# Shaping a nanobody against chloramphenicol phosphotransferase

The target is chloramphenicol phosphotransferase from Rhizobium leguminosarum, or possibly one domain of it: MGVRIVLIGFPGVGKLTIAKELSAMVSAKIVDNHWVNNPILRLLDEDGTAPLPKGIWEFTGPVRQTVLDAITAYAPSANFIFTHAGLEGDERSLRTFQQIAGAAEGCDAVLVPVRLL

The starting binder is a 124-residue nanobody: QVQLQESGGGLVQAGGSLKLSCTASGLTSSIRMMGWFRQIARKKREFVASIFVITGKTNYLDSVKGRFIISRDDAKNTLYLQMNSLKPEDTAVYYCAAARYYLNPYNADDYDYWGQGTQVTVSS

Residues are numbered sequentially along each chain, not by an antibody scheme. None of these binders was made or assayed; all structures and binding effects are computed.

The site is mostly helical. One stretch carries the target's Gln65, Leu68, Asp69, Thr72 and Ala73. Another carries its Gln98, Gln99, Gly102, Ala103, Glu105 and Gly106, with Asp108 in the following loop. The nanobody's CDR1 reaches the first stretch, while CDR2 and CDR3 span both. Each design is built on the best design so far and compared with it.

## Design 1: T55L/N59D

In the binder's CDR2, Thr55 hydrogen-bonds to the backbone of target Gly106, and Asn59 grazes target Glu105. With both replaced, predicted binding is greatly reduced, and the pair is dropped.

No reliable bound structure emerges. Leucine has no hydroxyl for the hydrogen bond, and aspartate could repel Glu105, but the two effects cannot be separated.

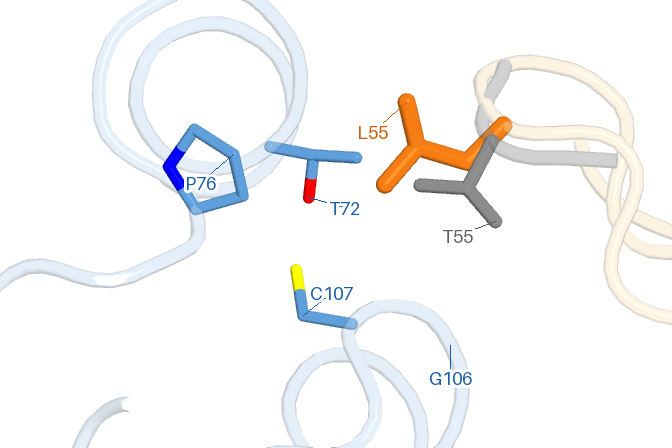
T55L near target Thr72, Pro76 and Gly106, with the old side chain gray, the new one orange and target residues blue. In every panel, a dashed line is a polar contact in that particular model; the text follows the consensus of the predictions, so the two can differ.

## Design 2: F52N/I54M

Also in CDR2, Phe52 rests against target Glu105 and Gly106, while Ile54 lies over target Asp69, Thr72 and Ala73. These substitutions are predicted to impair binding severely, so the starting design stays.

The binder's placement becomes uncertain. Giving up a flat ring and a compact branched side chain together may remove too much close packing.

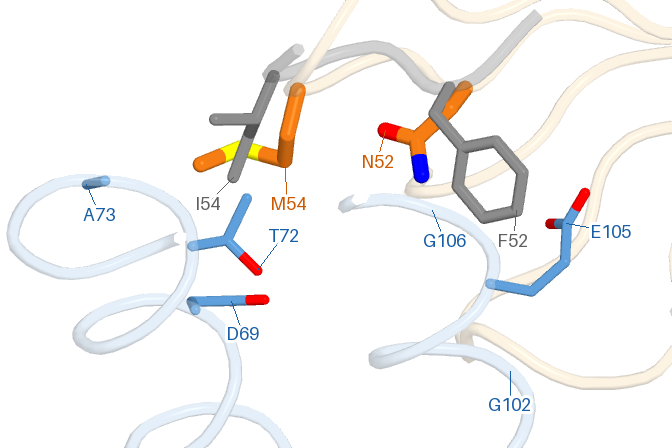
F52N and I54M with target Asp69, Thr72, Ala73, Glu105 and Gly106.

## Design 3: R32H/L103T

The binder's Arg32, in CDR1, forms a salt bridge with target Asp69, and its Leu103, in CDR3, touches target Gln98 and Gln99. Predicted binding falls sharply, and neither substitution is kept.

The complex cannot be modelled with confidence. Histidine is shorter than arginine and mostly neutral, and threonine offers less nonpolar surface than leucine; either could be responsible.

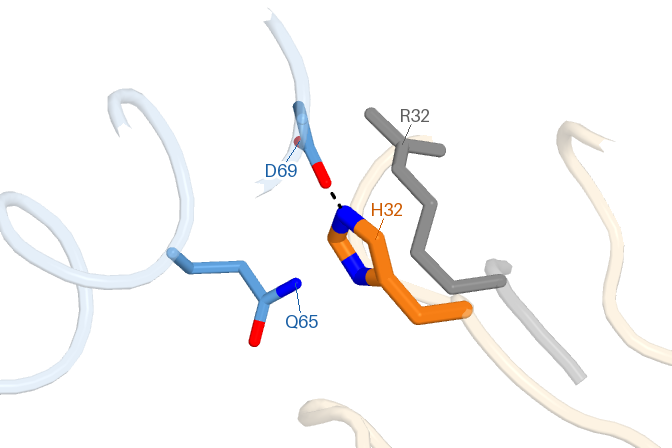
R32H beside target Gln65 and Asp69.

## Design 4: Y101W

Tyr101 in the binder's CDR3 leans on target Gln65. Tryptophan here is predicted to improve binding, making this the best design so far.

The larger ring retains Gln65 and extends to target Gly61 and Pro62. The backbone of binder Arg100 also gains a hydrogen bond to Gln65. Glycine and proline offer a good surface for a flat ring, so the wider coverage probably helps.

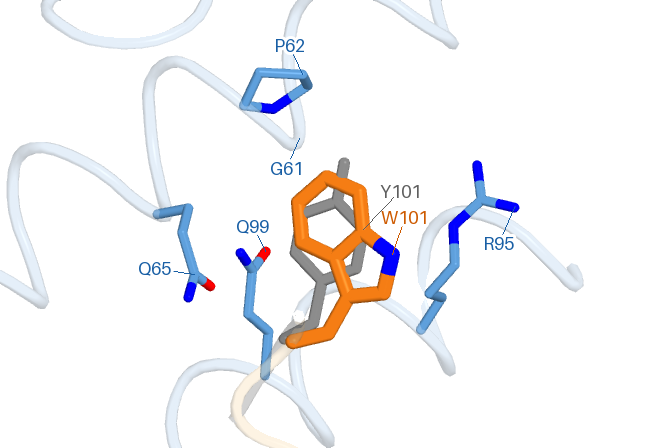
Y101W with target Gly61, Pro62 and Gln65.

## Design 5: R32K/I54L

Binder Arg32 still pairs with target Asp69, and Ile54 now contacts target Thr72 and Ala73. Exchanging each for a close chemical relative greatly reduces predicted binding, and design 4 stands.

There is no dependable structure to inspect. Lysine keeps the charge but lacks arginine's forked head, and leucine keeps the size but moves the branch. Shape may therefore matter at one or both positions.

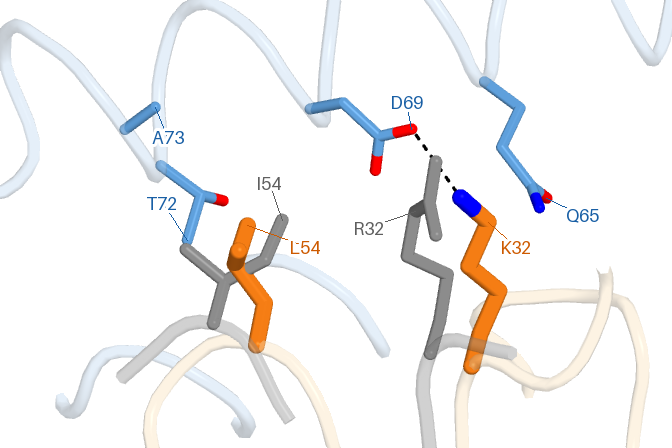
R32K and I54L near target Asp69, Thr72 and Ala73.

## Design 6: F52D

The binder's Phe52, which covers target Glu105 and Gly106, is now changed alone. Aspartate is predicted to impair binding heavily and is discarded.

The binder finds no convincing position. The likely cause is loss of the ring's packing, perhaps compounded by a negative charge next to Glu105.

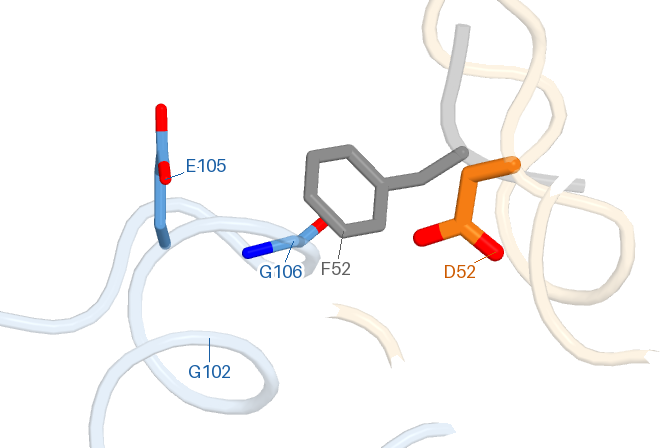
F52D facing target Gly102, Glu105 and Gly106.

## Design 7: T55S/P105Y

Binder Thr55 hydrogen-bonds to the target's Gly106 backbone, and binder Pro105, in CDR3, touches the target's Glu105. Predicted binding is improved, and both substitutions join Y101W.

Serine preserves the hydrogen bond, and tyrosine lies against Glu105 as proline did. Since the partners are the same, the contacts do not explain the gain, and neither substitution can be credited alone.

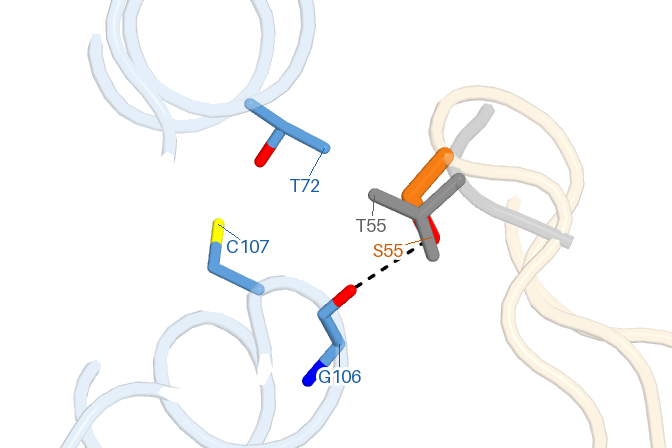
T55S with target Thr72, Gly106 and Cys107.

## Design 8: L103Y

At this stage, the binder's Leu103 touches only target Gln98. With tyrosine in its place, predicted binding is improved, giving a new best design so far.

The ring spans target Arg95, Gln98 and Gln99. Elsewhere, binder Asp110 gains a salt bridge with Arg95, and binder Lys57 nestles against target Glu105. A broad ring with a polar tip plausibly suits these long polar side chains and may help seat the neighboring residues.

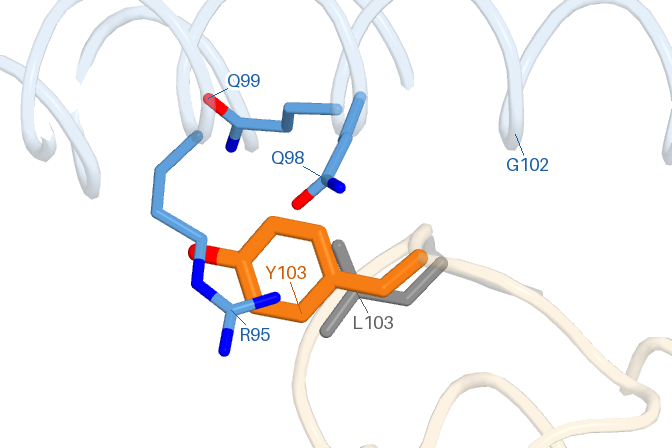
L103Y against target Arg95, Gln98 and Gln99.

## Design 9: D110E

Asp110, in the binder's CDR3, makes that salt bridge with target Arg95. Lengthening it to glutamate leaves predicted binding essentially unchanged, so aspartate stays.

The bridge persists, probably because the flexible arginine can meet either acid.

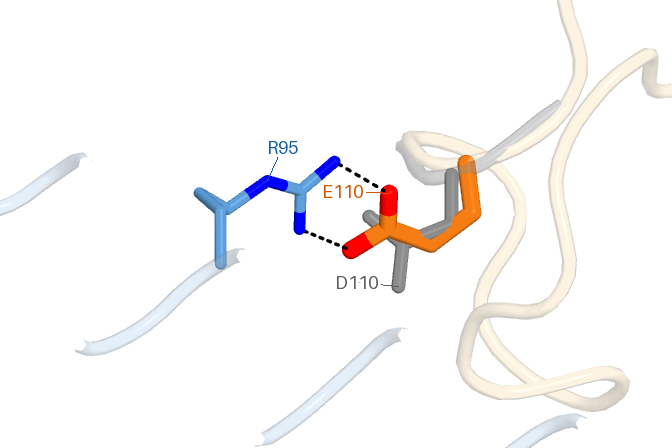
D110E opposite target Arg95.

## Design 10: S55I

The hydroxyl of binder Ser55 bonds to the backbone of target Gly106. Isoleucine is predicted to impair binding and is not carried forward.

It touches target Thr72 and Pro76 but cannot make the hydrogen bond, and the new packing apparently does not compensate. Together with the leucine in design 1, this suggests a preference for a small hydroxyl side chain.

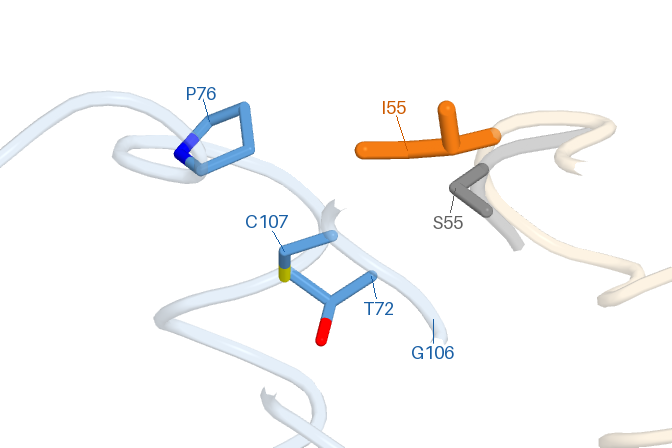
S55I among target Thr72, Pro76 and Gly106.

## Design 11: Y102H

The binder's Tyr102 reaches from CDR3 to both helical stretches, touching target Gln65, Leu68, Asp69, Gly102 and Ala103 and hydrogen-bonding to Asp69. Predicted binding is greatly reduced with histidine, so tyrosine remains.

The model gives no trustworthy arrangement. The shorter, more polar ring probably cannot fill this space and reach Asp69 at once.

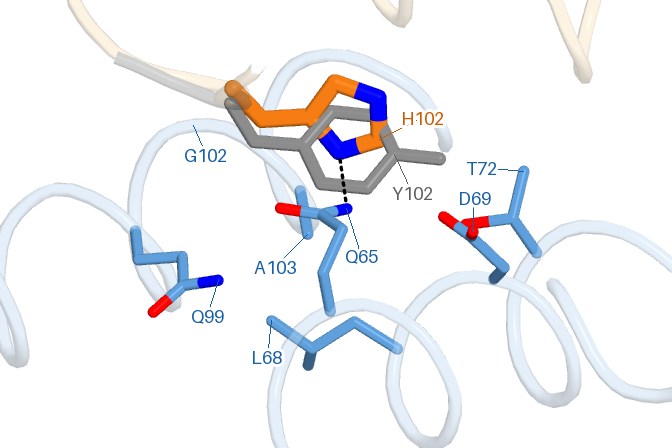
Y102H surrounded by target Gln65, Leu68, Asp69, Gly102 and Ala103.

## Design 12: Y102W

The same binder tyrosine, lodged between the helices and bonded to target Asp69, now becomes tryptophan. This is predicted to impair binding severely, and design 8 stands.

Tryptophan still hydrogen-bonds to Asp69 and picks up target Thr72 and Gln99, but loses its packing against Leu68 and Asp69. The bond from binder Arg100 to target Gln65 also disappears. With both a smaller and a larger ring disfavored, the space seems closely matched to tyrosine.

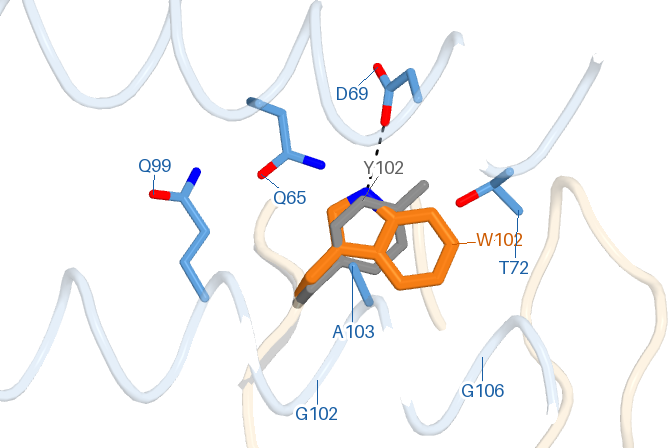
Y102W with target Gln65, Asp69, Thr72, Gln99, Gly102 and Ala103.

## Design 13: I54R

Binder Ile54 sits over target Asp69, Thr72 and Ala73. Arginine reduces predicted binding, and isoleucine is retained.

Despite the nearby acid, the new arginine forms no salt bridge and touches only Thr72. Binder Arg32 and Tyr102 both lose packing against Asp69, although Arg32 gains contact with target Gln65. A long, charged side chain seems to disturb a patch that suits a compact nonpolar one.

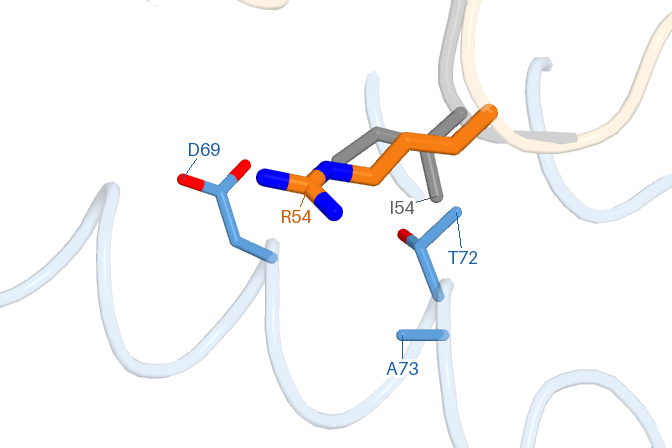
I54R near target Asp69, Thr72 and Ala73.

## Design 14: N59D/Y103N

Binder Asn59 lies at the fringe of target Glu105, while binder Tyr103 covers target Arg95, Gln98 and Gln99. The pair is predicted to impair binding and is set aside.

Asp59 brings a like charge close to Glu105, and Asn103 only brushes target Gln98 and Gly102. The binder also loses Asp110's salt bridge and Lys57's packing against Glu105, both gained in design 8. Repulsion and lost coverage may each contribute.

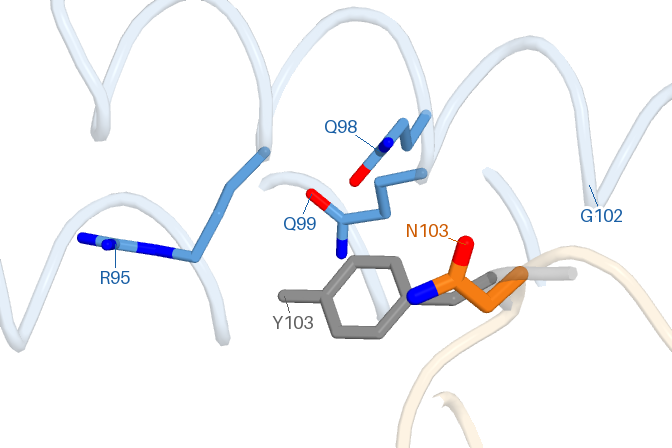
Y103N with target Arg95, Gln98, Gln99 and Gly102.

## Design 15: F52N/Y105M

The binder's Phe52 and Tyr105 both contact the target's Glu105, and Phe52 also covers target Gly106. Predicted binding is reduced, and neither substitution is adopted.

Met105 maintains contact with Glu105, but Asn52 merely skims target Thr72 and Gly106, and binder Lys57 no longer lies against Glu105. Losing the Phe52 ring is a plausible cause, consistent with designs 2 and 6, though methionine may share the cost.

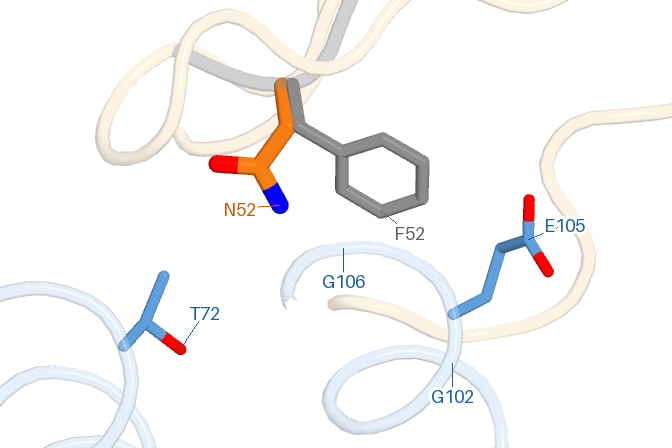
F52N with target Thr72, Gly102, Glu105 and Gly106.

## What this target wants from a binder

The best overall is design 8, carrying T55S/Y101W/L103Y/P105Y. Its interface is modelled with confidence, and its predicted binding is greatly improved over the start.

Its sequence is: QVQLQESGGGLVQAGGSLKLSCTASGLTSSIRMMGWFRQIARKKREFVASIFVISGKTNYLDSVKGRFIISRDDAKNTLYLQMNSLKPEDTAVYYCAAARWYYNYYNADDYDYWGQGTQVTVSS

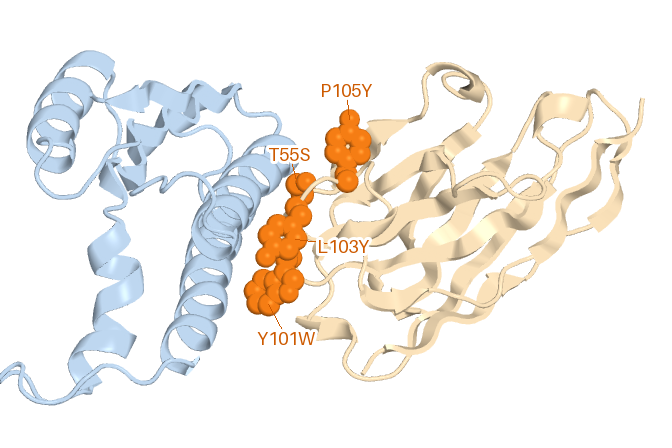
The final complex, with the target pale blue, the binder pale orange and side chains that differ from the start as orange spheres.

The predictions favor an aromatic CDR3. Binder position 102 prefers tyrosine, fitted between the helices and bonded to target Asp69. Larger rings suit its neighbors: tryptophan at 101 over target Gly61, Pro62 and Gln65, and tyrosine at 103 across target Arg95, Gln98 and Gln99. In CDR2, they favor phenylalanine at 52, isoleucine at 54 and a small hydroxyl side chain at 55 for the target's Gly106 backbone. Binder Ser55 and Tyr105 are supported only as a pair.

Complementary charges complete the modelled interface. Binder Arg32 meets target Asp69, binder Lys57 meets target Glu105 and Asp108, and either acid at binder position 110 meets target Arg95. Lys57 was never varied, and Arg32 only alongside other substitutions, so their individual worth is less certain.

The predictions argue against resizing the ring at binder position 102, or placing small polar residues at 52, arginine at 54 or bulky nonpolar residues at 55. New acids near the target's Glu105 also appear best avoided.